User: What surface of the target does this nanobody cover? The target is a DUF971 domain-containing protein from Chloroflexota: MTVRQNPERVPGITLLRLEPDGIHAVWEDGHGSHYPYRFLRGNCPCAMCVLEGTNQRVVFEKDVPEDVIALDWMQVGRYAVQFLWSDAHETGIFTFQYLRHLDGELRG

The starting binder is: QVQLQESGGGLVQAGGSLRLSCAASGNTFSEHAMGWYRQAPGKEREFVAAINPVGLTAYADSVKGRFTISRDNAKNTVYLQMNSLKPEDTAVYYCASPMLKYWGQGTQVTVSS

Expert: It covers a patch of strands and loops centred on the target's Leu71 to Met74, with Leu18, Pro20 and Tyr37 to one side and Leu84 and Glu90 to the other. Numbering runs sequentially along each chain, without an antibody scheme. All structures and binding effects here are computed, not measured.

User: Does Glu31→Leu + Asn52→Leu in the binder strengthen binding?

Expert: No, predicted binding gets much weaker, and no reliable pose emerges. Glu31 only grazes the target's Asp72, but Asn52 in CDR2 lies against Leu71 and hydrogen-bonds to the Ala70 backbone. Leucine's side chain cannot make that bond, which may matter, though the two substitutions are not separated.

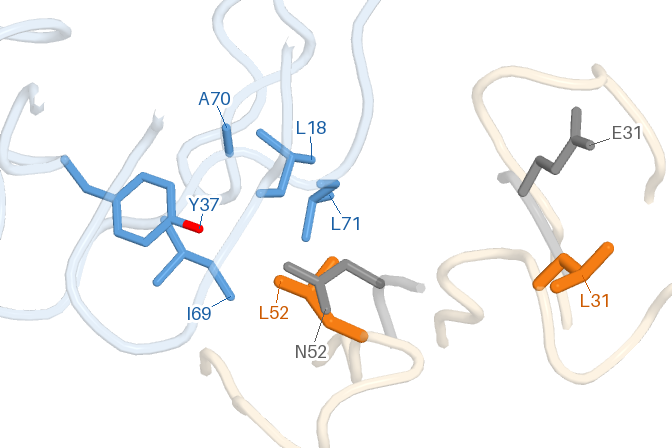
Asn52→Leu + Glu31→Leu near the target's Ala70 and Leu71, with old side chains gray, new ones orange and target residues blue. Each close-up shows one of several predicted models, with close polar atoms joined by dashes; a bond that most other predictions lack is treated as absent in the text.

User: Relative to the template, the best design so far, is His32→Tyr + Met99→Tyr tighter or looser?

Expert: Far looser in the prediction, with no dependable pose. His32 in CDR1 hydrogen-bonds to the target's Asp72, while Met99 in CDR3 nestles against Asp72, Trp73, Met74 and Leu84. Two bulky rings may crowd this stretch.

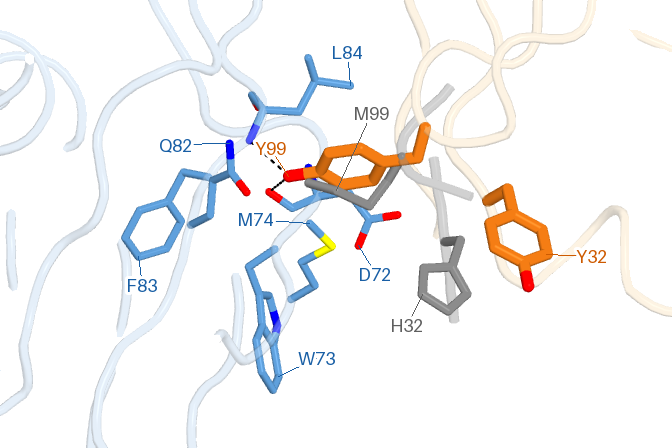
Met99→Tyr + His32→Tyr beside the target's Asp72, Trp73 and Met74.

User: My colleague thinks Met99→Trp binds more poorly than the template. Is that true?

Expert: Yes, the prediction agrees. Tryptophan reaches the target's Gln82 and Phe83 but gives up Trp73. The binder's His32 and Ala33 also stop packing on Asp72, and Ala33 loses its backbone hydrogen bond there. The rigid ring seems to gain its contacts at CDR1's expense.

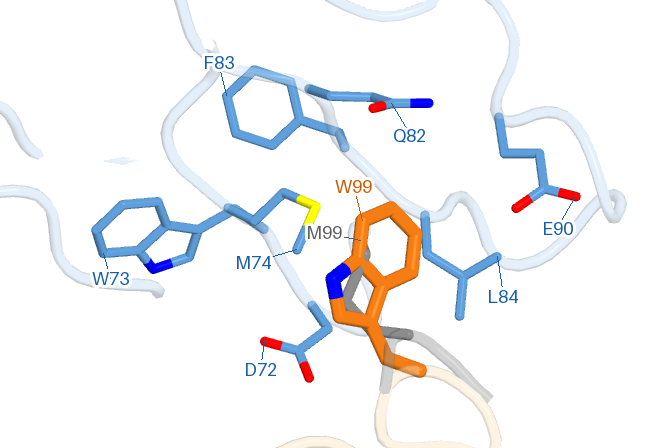
Met99→Trp among the target's Trp73, Met74, Gln82 and Phe83.

User: Weaker or stronger: the binder with His32→Arg + Val54→Arg?

Expert: Stronger, as modelled, so this mutant becomes the template. Where histidine hydrogen-bonds to the target's Asp72, the longer, positive Arg32 forms a salt bridge, and it also bonds to the Trp73 backbone and rests on Met74. In CDR2, Arg54 trades valine's packing on Leu18 for a hydrogen bond to its backbone. The binder's Asn52 switches its bond from Ala70 to Leu71. The salt bridge is a plausible contributor, but neither substitution is tested alone.

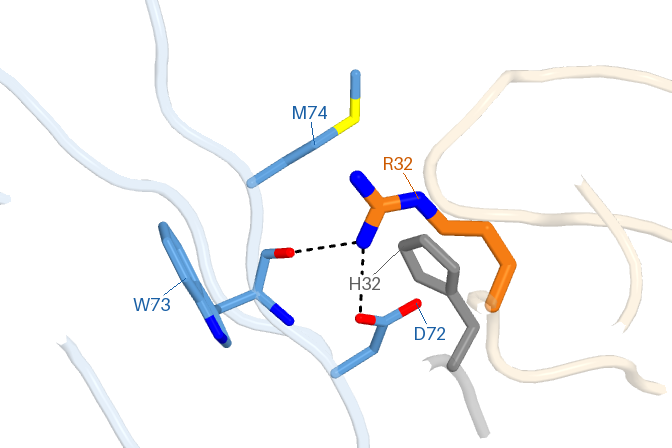
His32→Arg with the target's Asp72, Trp73 and Met74.

User: Will the target be bound less tightly after Pro98→Tyr?

Expert: Yes, less tightly, by the prediction. In this template, CDR3's Pro98 only brushes the target's Leu84 and Glu90. Tyrosine packs against Leu84, but neighbouring Met99 loses Phe83. Proline's constraint on the backbone may help position the loop.

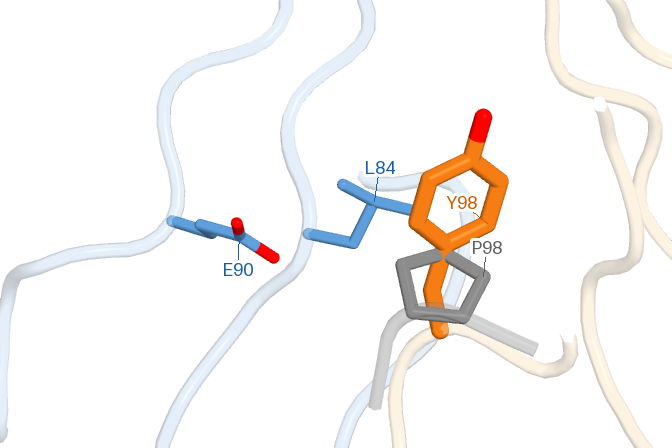
Pro98→Tyr near the target's Leu84 and Glu90.

User: Would Pro98→Met + Met99→Ile tighten or loosen the grip?

Expert: It is expected to loosen it. Met98 gains packing on the target's Leu84, but the shorter, branched Ile99 keeps only Asp72, Trp73 and Met74, losing Gln82, Phe83 and Leu84. The binder's Arg54 also comes near the target's Arg17, a like charge. Lost reach, lost proline rigidity and repulsion could each contribute.

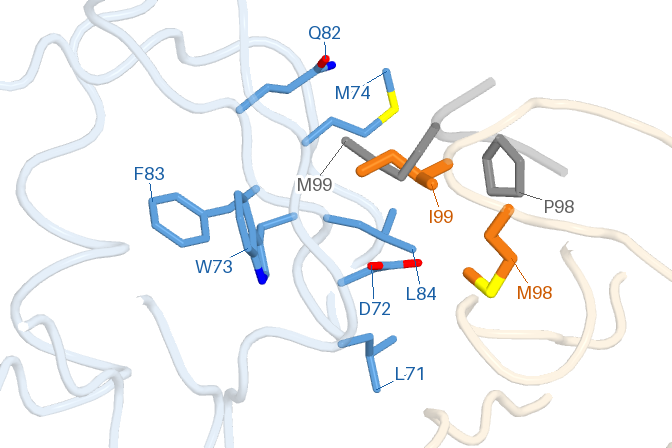
Met99→Ile + Pro98→Met beside the target's Met74, Phe83 and Leu84.

User: Does Ala33→Arg + Pro53→Gly strengthen binding?

Expert: No, computed binding falls sharply, and the complex has no convincing arrangement. Ala33 sits against the target's Asp72, held by a backbone hydrogen bond, and arginine may not fit there despite its complementary charge. Pro53 hardly meets Leu71, but glycine could make CDR2 floppier.

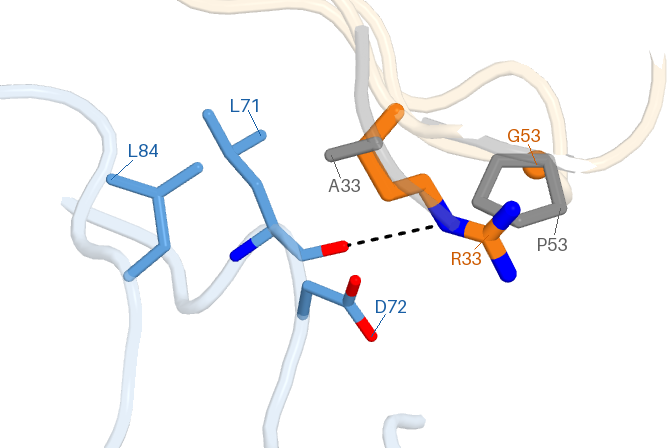
Ala33→Arg + Pro53→Gly near the target's Leu71 and Asp72.

User: Is Asn52→Val + Leu56→Tyr a tighter or looser binder than the template?

Expert: Much looser, the prediction says, with no trustworthy pose. Valine cannot reproduce Asn52's hydrogen bond to the target's Leu71 backbone, and tyrosine adds bulk where Leu56 in CDR2 meets Ile69. Both hydrophobic replacements of Asn52 fare badly, though each comes with another substitution.

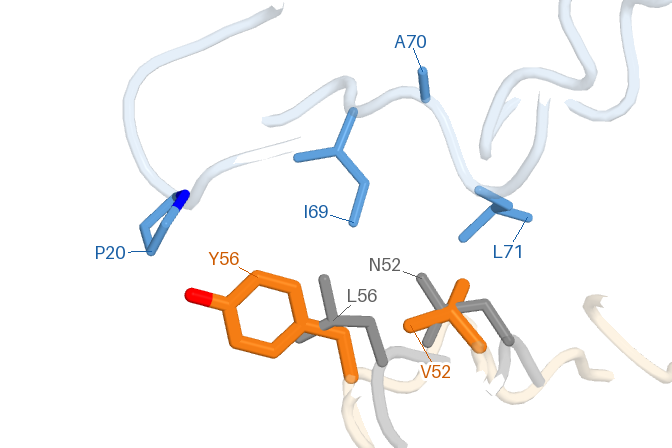
Leu56→Tyr + Asn52→Val by the target's Ile69, Ala70 and Leu71.

User: Is my colleague correct that Leu56→Glu binds more poorly than the template?

Expert: No, it is predicted to bind more strongly, and Glu56 is carried forward. Both leucine and glutamate pack against the target's Ile69, so the contacts don't explain the gain. A polar tip may simply suit this edge of the interface.

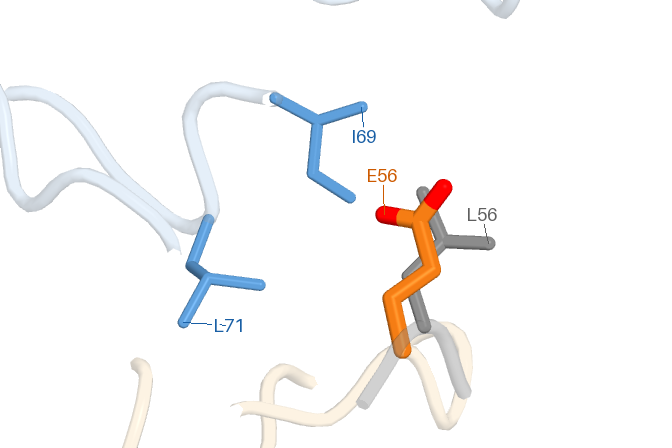
Leu56→Glu next to the target's Ile69 and Leu71.

User: Weaker or stronger with Pro53→Ser + Arg54→Ile?

Expert: Stronger in the prediction, and both substitutions enter the template. Arg54 by now only skims the target, whereas Ile54 packs against Leu18, Glu19 and Pro20, a largely nonpolar spot suited to isoleucine. Ser53 lightly touches Leu18 and Leu71, where proline has no steady contact.

The pose shifts too. The binder's Ala33 and Ala50 settle onto Leu71, and Asn52 onto Leu18, with its hydrogen bond back at Ala70. The binder's Phe47 and Ala58 leave the target's Ala88 and Ser86. The credit belongs to the pair.

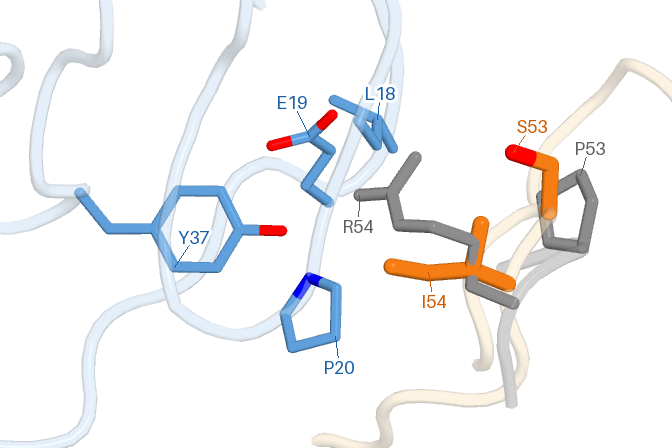
Arg54→Ile + Pro53→Ser by the target's Leu18, Glu19 and Pro20, with the old binder laid onto the new pose.

User: Will the target be bound less tightly after Arg32→Lys + Glu56→Lys?

Expert: Yes, far less tightly, as computed. Lys32 keeps the salt bridge to the target's Asp72 but lacks arginine's bond to the Trp73 backbone. In this template Glu56 lies against Tyr37 and hydrogen-bonds to it, while Lys56 packs on Ile69 instead. Either lost bond could matter.

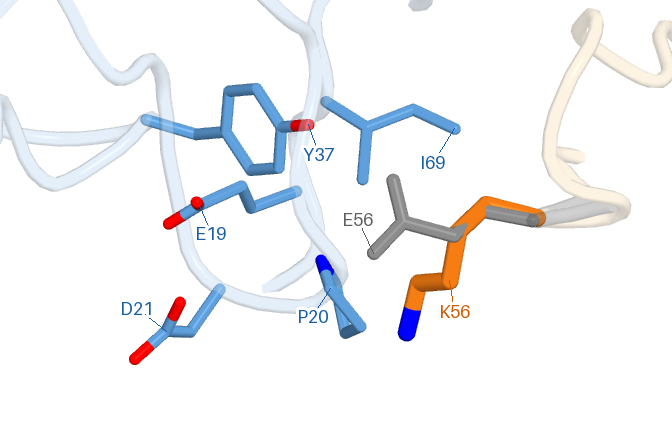
Glu56→Lys near the target's Tyr37 and Ile69.

User: Would Ser53→Arg tighten or loosen the grip?

Expert: The prediction is that it loosens it. Serine grazes the target's Leu18 and Leu71, while arginine finds no steady partner. The binder slips back toward its earlier pose, with Ala33 and Ala50 leaving Leu71 and Asn52 leaving Leu18. Position 53 thus seems to influence the pose with little contact of its own.

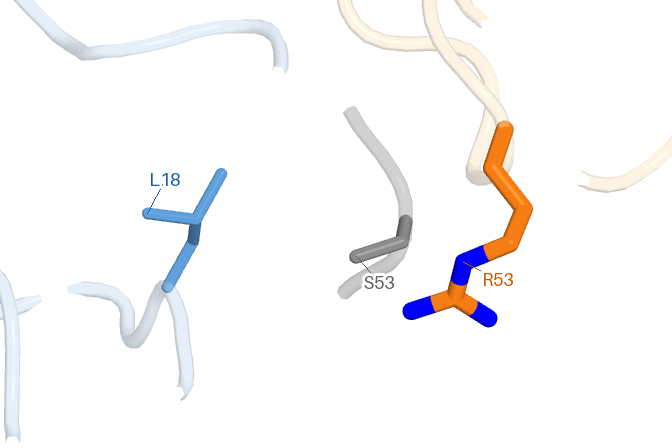
Ser53→Arg near the target's Leu18.

User: Does Ile54→Met + Met99→His strengthen binding?

Expert: No, modelled binding gets much weaker. Met54 makes no lasting contact where isoleucine covers the target's Leu18, Glu19 and Pro20. The more polar His99 touches Met74 and Gln82 but loses Asp72, Trp73 and Leu84. Packing thins in both loops, and the pose again slides back.

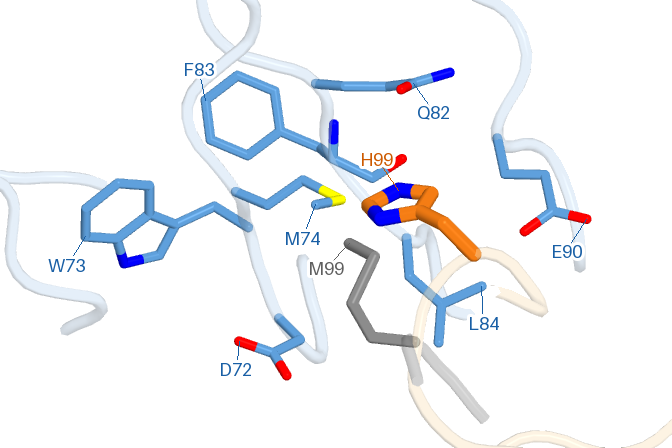
Met99→His among the target's Trp73, Met74, Gln82 and Leu84.

User: Tighter or looser than the template: Ala33→Leu + Lys101→Arg?

Expert: Far looser by prediction, without a credible pose. Arginine could in principle keep the salt bridge from CDR3's Lys101 to the target's Glu90. That casts suspicion on leucine, which needs more room than Ala33 against Leu71 and Asp72, though it isn't tested alone.

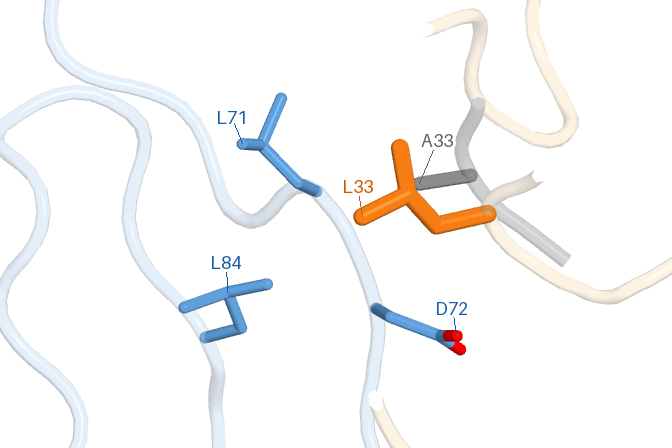
Ala33→Leu by the target's Leu71, Asp72 and Leu84.

User: My colleague expects Arg32→Tyr + Ile54→Tyr to bind more poorly. Does it?

Expert: Yes, predicted binding is much poorer, and the pose is unresolved. Tyr32 has no positive charge to pair with the target's Asp72, and Tyr54 may be too broad for isoleucine's place at Leu18, Glu19 and Pro20.

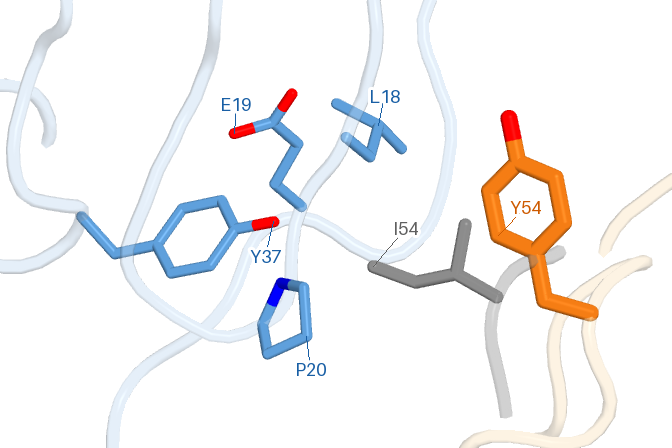
Ile54→Tyr beside the target's Leu18, Glu19 and Pro20.

User: Weaker or stronger with Glu56→Tyr + Leu100→Thr?

Expert: Much weaker, as modelled. Tyr56 lies on the target's Pro20 and Ile69, giving up glutamate's hydrogen bond to Tyr37. In CDR3, Thr100 packs on Met74, which leucine only brushes. That apparently cannot offset the losses, which include the binder's Ala50 on Leu71 and Asn52 on Leu18 and Ala70.

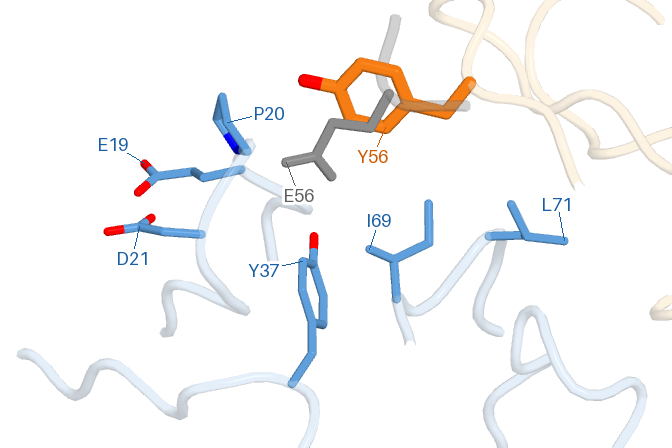
Glu56→Tyr near the target's Pro20, Tyr37 and Ile69.

User: Will the target be bound less tightly after Ala50→Ile + Ser53→Asn?

Expert: Yes, less tightly, in the prediction. Ile50 in CDR2 keeps alanine's contact with the target's Leu71 and adds Leu84 and Ala88, while Asn53 loses serine's light touch. The pose shifts, pulling the binder's Ala33 off Leu71 and Asn52 off Leu18 and Ala70, which may outweigh the added packing.

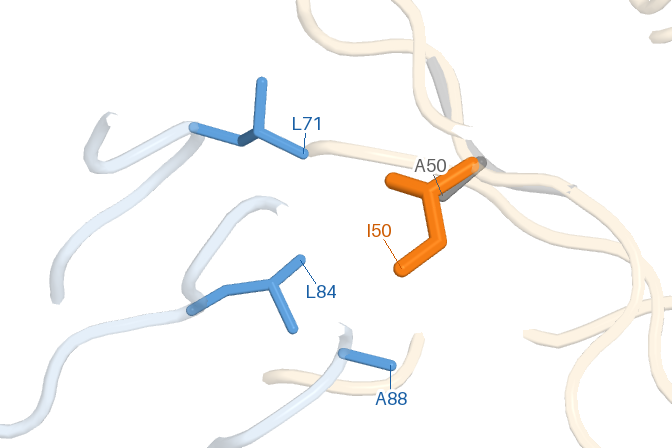
Ala50→Ile by the target's Leu71, Leu84 and Ala88, with the old binder laid onto the new pose.

User: Would Ala50→Ile alone tighten or loosen the grip?

Expert: It is predicted to loosen it greatly. Like alanine, isoleucine packs only on the target's Leu71, but the binder's Glu56 loses its hydrogen bond and packing with Tyr37. The extra bulk may wedge CDR2 away. The penalty is milder alongside Asn53, perhaps because the shifted pose makes room.

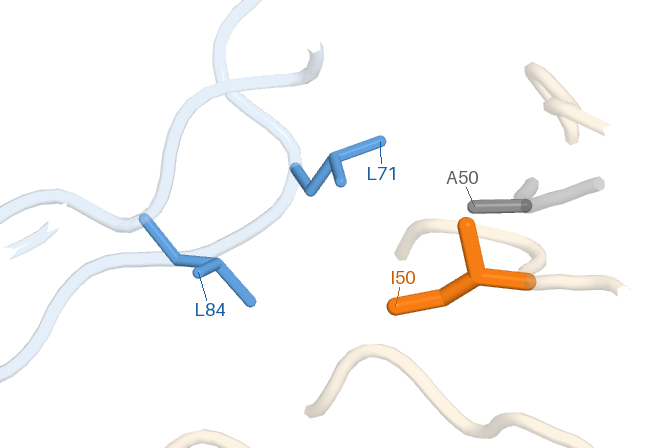
Ala50→Ile against the target's Leu71 and Leu84.

User: Which design is best overall, and what does this target want?

Expert: The best carries His32→Arg + Pro53→Ser + Val54→Ile + Leu56→Glu. It is predicted to bind far more strongly than the starting binder, with a confidently modelled interface: QVQLQESGGGLVQAGGSLRLSCAASGNTFSERAMGWYRQAPGKEREFVAAINSIGETAYADSVKGRFTISRDNAKNTVYLQMNSLKPEDTAVYYCASPMLKYWGQGTQVTVSS

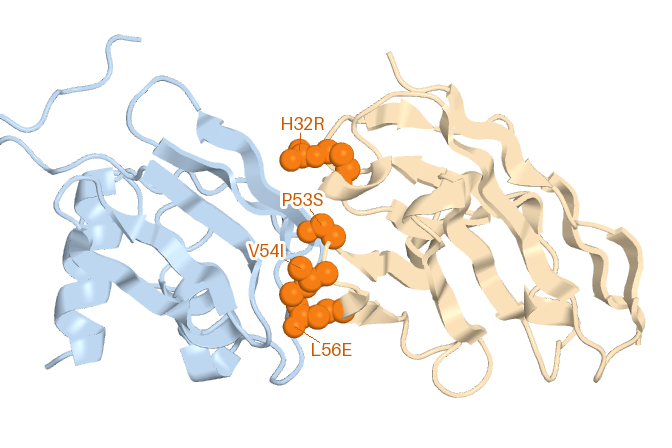
The whole final complex, with the target pale blue, the binder pale orange and side chains that differ from the start as orange spheres.

Expert: The predictions favor arginine at binder position 32, pairing with the target's Asp72 and bonding to the Trp73 backbone. They favor small residues at 33 and 50, against Leu71, and at 53, where serine accompanies the preferred pose. Asn52 supplies a hydrogen bond to the Ala70 backbone, Ile54 a compact hydrophobic cover for Leu18 to Pro20, and Glu56 a hydrogen bond to Tyr37. In CDR3, rigid Pro98 and flexible Met99 cover Leu84 and the Asp72 to Met74 stretch. The binder's Lys64 and Lys101 form salt bridges with Asp67 and Glu90, though their importance is never isolated.

Avoid enlarging Ala33, Ala50 or Ser53, making position 52 hydrophobic, or putting aromatic rings at 32, 54, 56, 98 or 99, bearing in mind that many of these are judged only in pairs. Added contacts tend not to help predicted binding when they displace existing ones.